# Fitting a nanobody to a greasy patch among charged residues

How can a binder cover a patch of hydrocarbon without stranding the charges beside it? That is the problem at this largely helical site on a Tsi6 domain-containing protein from Gammaproteobacteria. Its nonpolar side chains favor burial, while the neighboring glutamates need water or a polar partner.

Target sequence: MDAKIAVELVCASLLGEHSIPVKIRTRDRVTEEEVNELFLAIDFLIRHYREQDAVPKNLALAFVDIYAGFSVAEGFYSEDEIKRYEAIGITLQEKAYDLFEGV

Starting nanobody: QVQLVESGGGVVQPGRSLRLSCAASGFTDTVIYMGWYRQAPGKQRELVARILLFPDEPNYADSVKGRFTISRDNSKNTMYLQMNSLKPEDTAVYYCAARVVDSSYNFYDYWGQGTQVTVSS

Predicted structure:
């Protein structure tokens, strides 16, 4: 039950029309609260799938384009904002490794 | 088809308690969280309390922490807001809300009709 909800939150946060990567490209505000909720959902899923050798395909799809989604062009944002978005992307990559590592 | 129906509002004296209920029905999409918002005359709608459904984690506005408690009963598909130590500044229309994720991974918000809470001497 809770895992399905967490997967849907991750997919909406990373893939939907109002996802964080879309907000970055459209200069919409990305709040600390929505980033923290995304991390909380992924951390829950890391624990949930720890002893399993498969994950839902939609969950896996959400992580395919993290690097591209969180890399921003210079001049689009301040240096601090660029660093913030890149740090979020790095954290997501690290969590994806933890989520998908097998055995 | 989606319905959020609030109940339990009323007029009470300061320091008293009320319990709001929100009956939810008709959802076919995944509900991510449910919560209570309020709007006083001339002010913007503000979050009071919400519960994130995958760890069942409540979150409160600073102005109500320690006085209000959000809870839910999955067997009845009902959410509650216990409001203790009510103050005149808690006077507002209280709305139940739900955020869902649809089949295209978009967020949608649903709102109830609101229930009036009036705290006055």
């Amino acid at each position: 039950m809770d895992a399905k909800i967490a997967v849907e939150l991750v997919c909406a946060s990373l893939l939907g029309e109002h996802s964080i990567p879309v907000k970055i490209r459209t200069r919409d505000r990305v709040t600390e609260e929505e980033v923290n909720e995304l991390f909380l959902a992924i951390d829950f899923l890391i624990r949930h799938y720890r002893e399993q050798d498969a994950v839902p395909k939609n969950l896996a799809l959400a992580f395919v384009d993290i690097y591209a989604g969180f890399s921003v062009a210079e001049g689009f944002y301040s240096e601090d904002e660029i660093k913030r978005y890149e740090a979020i992307g790095i954290t997501l990559q690290e969590k994806a490794y933890d989520l998908f590592e097998g055995v | 088809q989606v319905q959020l129906v609030e109940s339990g509002g009323g007029v009470v004296q300061p320091g008293r308690s009320l319990r709001l209920s929100c009956a939810a029905s008709g959802f076919t999409d995944t509900v991510i969280y449910m919560g209570w918002y309020r709007q006083a005359p001339g002010k913007q709608r503000e979050l009071v309390a919400r519960i994130l459904l995958f760890p069942d984690e409540p979150n409160y506005a600073d102005s109500v922490k320690g006085r209000f408690t959000i809870s839910r009963d999955n067997s009845k598909n009902t959410m509650y807001l216990q409001m203790n130590s009510l103050k005149p500044e808690d006077t507002a229309v209280y709305y139940c809300a739900a955020r869902v994720v649809d089949s295209s991974y978009n967020f949608y918000d649903y709102w109830g009709q609101g229930t009036q809470v009036t705290v006055s001497s």

All structures and outcomes here are computed rather than measured, with effects on binding judged by how each predicted interface scores. Each design adds substitutions to the running best, initially the starting nanobody.

## 1. Arg50Ser and Leu53His

What happens when CDR2 gives up Arg50, which forms salt bridges with target Glu33 and Glu37, and Leu53, which grazes target Ile5?

The design scores below the starting nanobody and has no reliable predicted pose. Lost charge pairing is a plausible cause, but the histidine may share the blame.

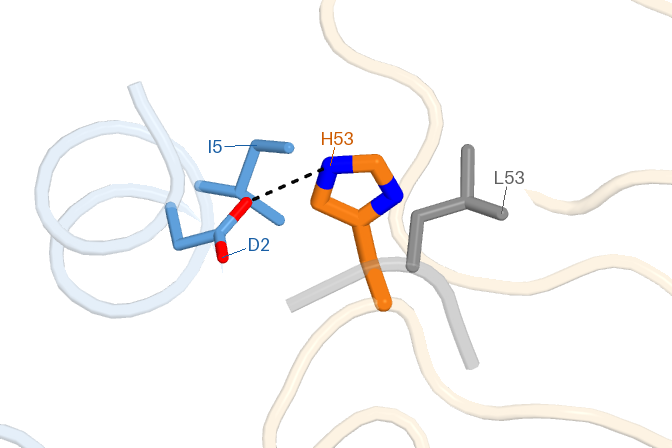
Leu53His near target Asp2 and Ile5, with the old side chain gray, the new one orange and target residues blue. The close-ups each come from a single predicted structure, whose polar contacts are dashed; the text goes by what most predictions agree on, which may be fewer bonds.

## 2. Tyr108Leu

Does replacing Tyr108 in CDR3 matter, when it makes no consistent contact with the target?

This design scores above the start and becomes the running best. Leu108 makes no lasting contact either, though binder Thr30 gains a hydrogen bond to target Lys4. The effect may be indirect.

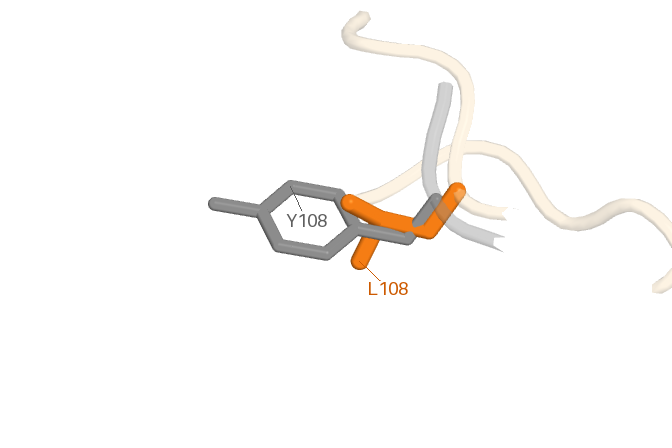
Tyr108Leu, with no target residue near enough to draw.

## 3. Thr30Lys and Ile32Ser

In CDR1, Thr30 hydrogen-bonds to target Lys4 and touches Ile5 and Glu8, while Ile32 rests on target Glu8 and Leu9. How do lysine and serine compare?

The pair scores far below the running best, with no dependable placement. Lysine may be repelled by target Lys4, and serine offers little nonpolar surface.

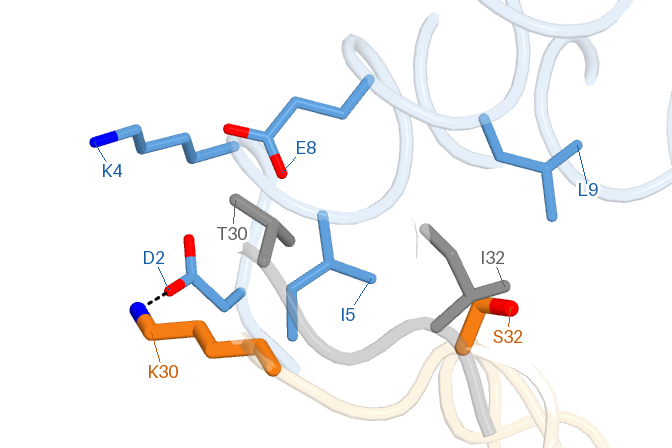
Thr30Lys and Ile32Ser with target Lys4, Ile5, Glu8 and Leu9.

## 4. Phe54Ser and Tyr105Val

Phe54 in CDR2 nestles among target Asp2, Ile5, Ala6, Leu9, Ala41 and Phe44. Tyr105 in CDR3 lies against target Cys11 and Leu15 and hydrogen-bonds to Asn58. What do smaller residues do here?

They score below the running best. Ser54 bonds to the target's Asp2 backbone but otherwise keeps only Ile5, while Val105 touches target Cys11 and Ala12 and loses Leu15 and Asn58. New contacts nearby apparently cannot replace the two rings.

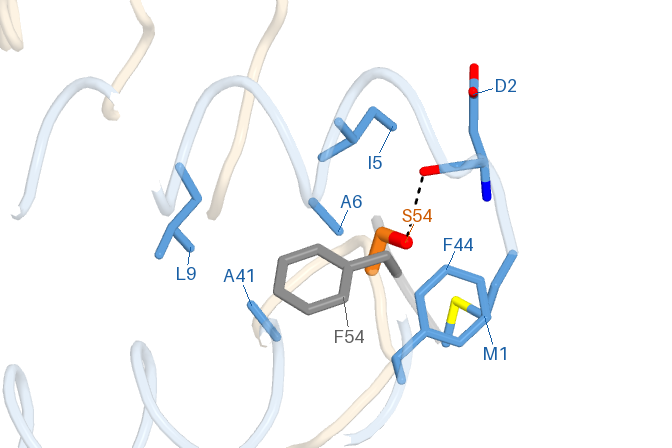
Phe54Ser with target Asp2, Ile5, Leu9, Ala41 and Phe44.

## 5. Leu53Trp

Binder Leu53 only brushes target Asp2 and Ile5. What does a large ring do there?

Tryptophan scores below the running best. It does settle against target Ile5, so the contacts leave the drop unexplained.

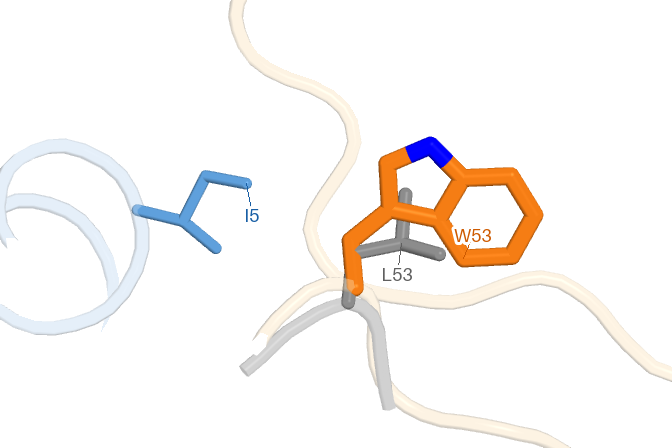
Leu53Trp beside target Ile5.

## 6. Val31Ile and Ile32Val

Binder Val31 skims target Ile5, and binder Ile32 meets target Glu8 and Leu9. What if they trade side chains?

The design scores about level with the running best and is not kept. Ile31 stays peripheral, while Val32 touches target Ile5 and Leu9. Both remain branched and nonpolar, which may explain the tolerance.

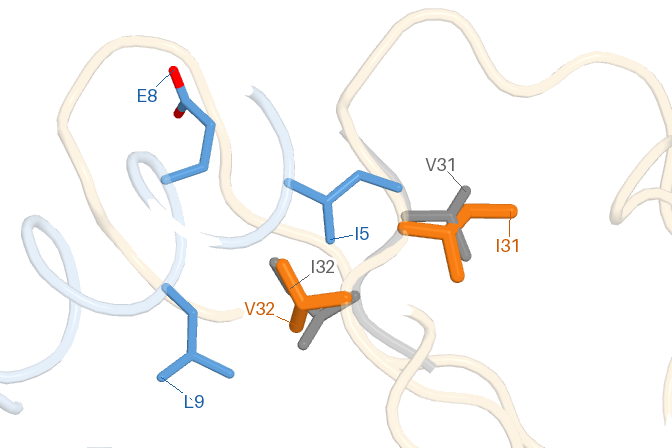
Val31Ile and Ile32Val with target Ile5, Glu8 and Leu9.

## 7. Phe107Val

Phe107 in CDR3 sits against target Ala12. How does valine fare in its place?

It scores far below the running best. Val107 hardly reaches target Ala12 and His18, and binder Asn106 loses its hydrogen bond to the target's Glu17 backbone. The ring probably helps position the loop as well as covering the helix.

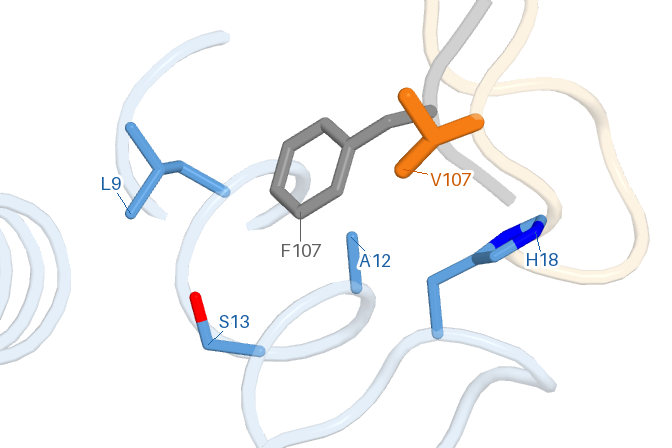
Phe107Val with target Leu9, Ala12, Ser13 and His18.

## 8. Phe54Ile and Phe107His

What follows from changing both Phe54, in the patch around target Leu9 and Phe44, and Phe107, over target Ala12?

The score falls far below the running best, and the pose is uncertain. Isoleucine lacks a flat face and histidine is more polar, so either could disrupt nonpolar packing.

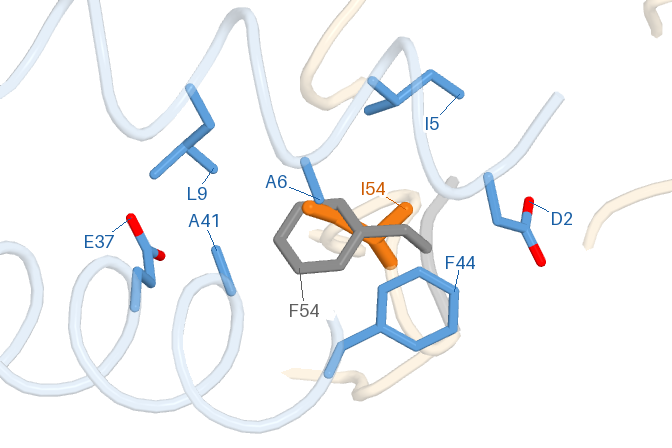
Phe54Ile with target Ile5, Ala6, Leu9, Ala41 and Phe44.

## 9. Ile32Asp and Phe107Trp

Binder Ile32 contacts target Glu8 and Leu9, and binder Phe107 covers target Ala12. How does the site take an acid and a larger ring?

Together they score far below the running best, leaving no trustworthy pose. Aspartate may repel target Glu8, or tryptophan may be too bulky.

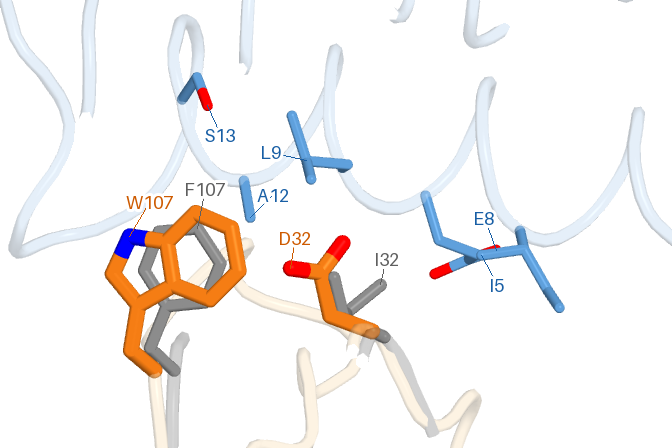
Ile32Asp and Phe107Trp laid onto the earlier design's pose, with target Glu8, Leu9 and Ala12.

## 10. Val101Leu

Val101 in CDR3 presses against target Glu8 and Ala12. What difference does one more carbon make?

Leucine scores far below the running best, and the complex cannot be modelled with confidence. Since the chemistry is so similar, a tight limit on size or shape seems likely.

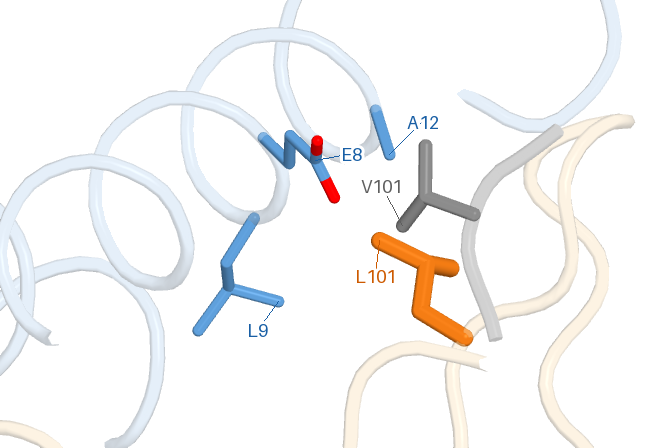
Val101Leu with target Glu8, Leu9 and Ala12.

## 11. Phe54Thr and Tyr105Leu

Binder Phe54 spans the patch from target Ile5 to Phe44, and binder Tyr105 reaches target Cys11, Leu15 and Asn58. How do branched replacements perform?

This combination scores below the running best. Thr54 bonds to the target's Asp2 backbone but loses Leu9 and Ala41, and Leu105 retains only target Cys11. Shorter reach at either position could be responsible.

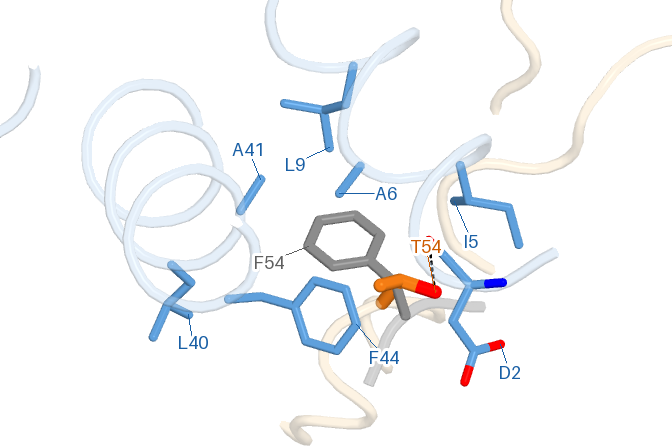
Phe54Thr with target Asp2, Ile5, Leu9, Ala41 and Phe44.

## 12. Thr30Arg

What does arginine do in place of Thr30, which hydrogen-bonds to target Lys4 and lies against Ile5 and Glu8?

The design scores far below the running best and finds no convincing pose. As with lysine earlier, a long cation may fit poorly beside target Lys4, despite the nearby glutamate.

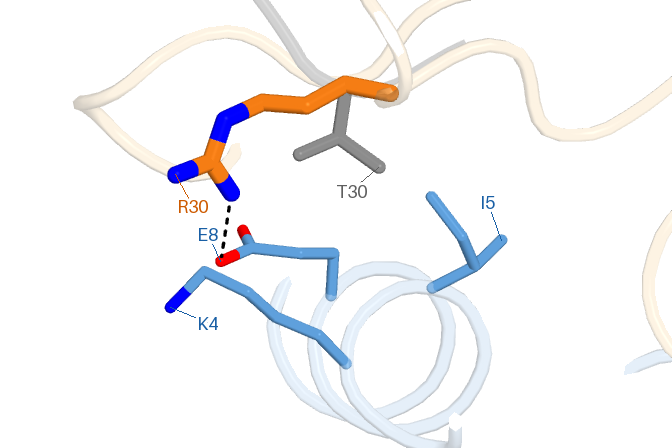
Thr30Arg with target Lys4, Ile5 and Glu8.

## 13. Ile32Val and Tyr33Lys

In CDR1, Ile32 touches target Glu8 and Leu9, while Tyr33 has no regular partner on the target. What comes of trimming one and charging the other?

The result scores far above the running best and replaces it. Val32 meets target Ile5 and Leu9, Lys33 forms a salt bridge with target Glu37, and binder Pro55 gains contact with target Phe44. Val32 appeared in the neutral sixth design, which points toward the salt bridge as the cause, though neither substitution is tested alone.

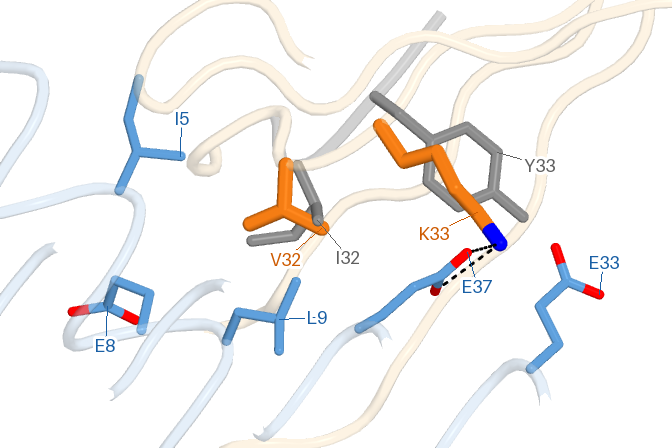
Ile32Val and Tyr33Lys with target Ile5, Leu9, Glu33 and Glu37.

## 14. Asp29Gly and Pro55Asn

Asp29 in CDR1 has no persistent target contact, and Pro55 in CDR2 leans on target Phe44. How do more flexible residues fare?

They score above the running best, and both are carried forward. Gly29 still lacks a partner, Asn55 keeps target Phe44, and binder Phe54 loses target Asp2. These contacts do not explain the gain, which might reflect loop geometry or the removal of an acid near an acidic surface.

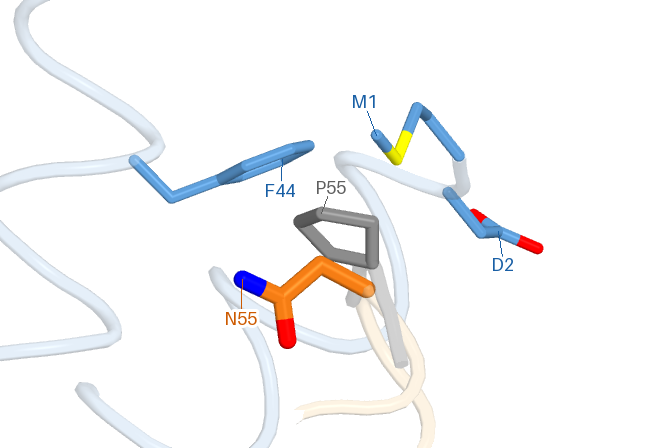
Pro55Asn with target Met1, Asp2 and Phe44.

## 15. Val31Tyr and Val101His

Binder Val31 lightly touches target Ile5, while binder Val101 abuts target Glu8 and Ala12. What if both become rings?

The design lands far below the running best. Tyr31 remains marginal, His101 keeps only target Glu8, and binder Tyr105 loses its hydrogen bond to target Asn58. Crowding at position 101 would fit the leucine result, but Tyr31 may contribute.

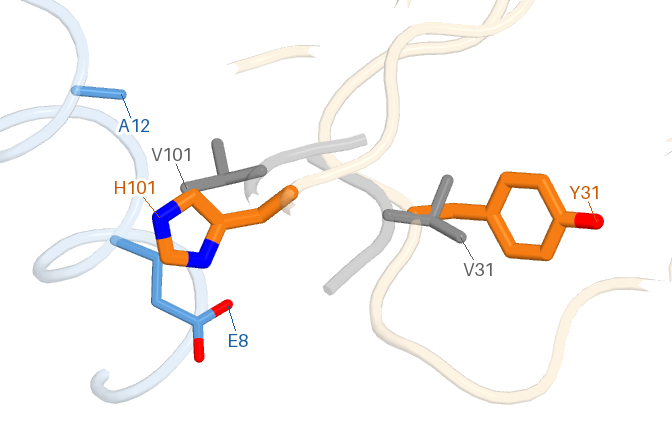
Val31Tyr and Val101His with target Glu8 and Ala12.

## 16. Phe54Trp

Binder Phe54 now contacts target Ile5, Ala6, Leu9, Leu40, Ala41 and Phe44. How does a larger aromatic compare?

It scores roughly even with the running best, so phenylalanine stays. Trp54 keeps those partners and adds target Asp2, while binder Thr30 loses its bond to target Lys4. The patch seems to accept either ring.

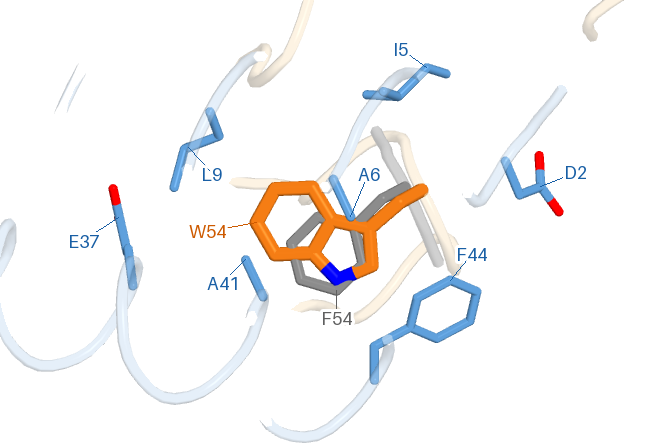
Phe54Trp with target Asp2, Ile5, Leu9, Ala41 and Phe44.

## What this target wants

The overall best is design 14, carrying Asp29Gly, Ile32Val, Tyr33Lys, Pro55Asn and Tyr108Leu. It scores far above the start, with a confidently predicted interface.

Final sequence: QVQLVESGGGVVQPGRSLRLSCAASGFTGTVVKMGWYRQAPGKQRELVARILLFNDEPNYADSVKGRFTISRDNSKNTMYLQMNSLKPEDTAVYYCAARVVDSSYNFLDYWGQGTQVTVSS

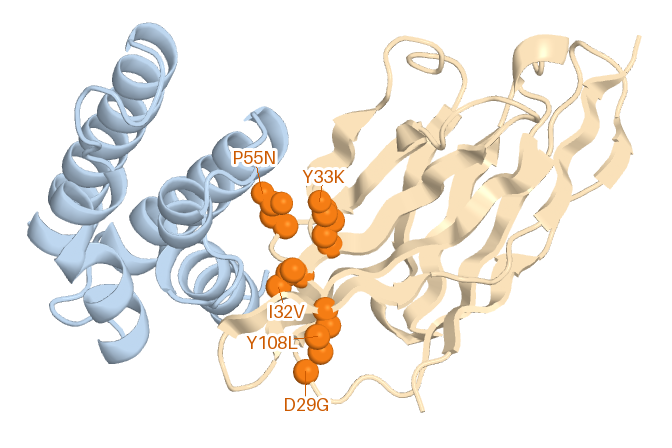
The final complex, with the target pale blue, the binder pale orange and side chains that differ from the start as orange spheres.

The predictions favor a nonpolar center on the binder: a broad aromatic at 54 for the target's helical patch, phenylalanine at 107 and compact valine at 101 over target Ala12, and valine or isoleucine at 32 against target Leu9.

Around that center, they favor matched polar partners. Binder Lys33 and Arg50 pair with target Glu37, while binder Thr30, Tyr105 and Asn106 hydrogen-bond to target Lys4, Asn58 and the Glu17 backbone, respectively.

Single substitutions argue against arginine at binder position 30, tryptophan at 53, leucine at 101 and valine at 107. Paired ones suggest, less firmly, avoiding polar residues at 32 and the loss of rings at 54 and 105. Added positive charge appears to help only where it fits beside an acidic partner.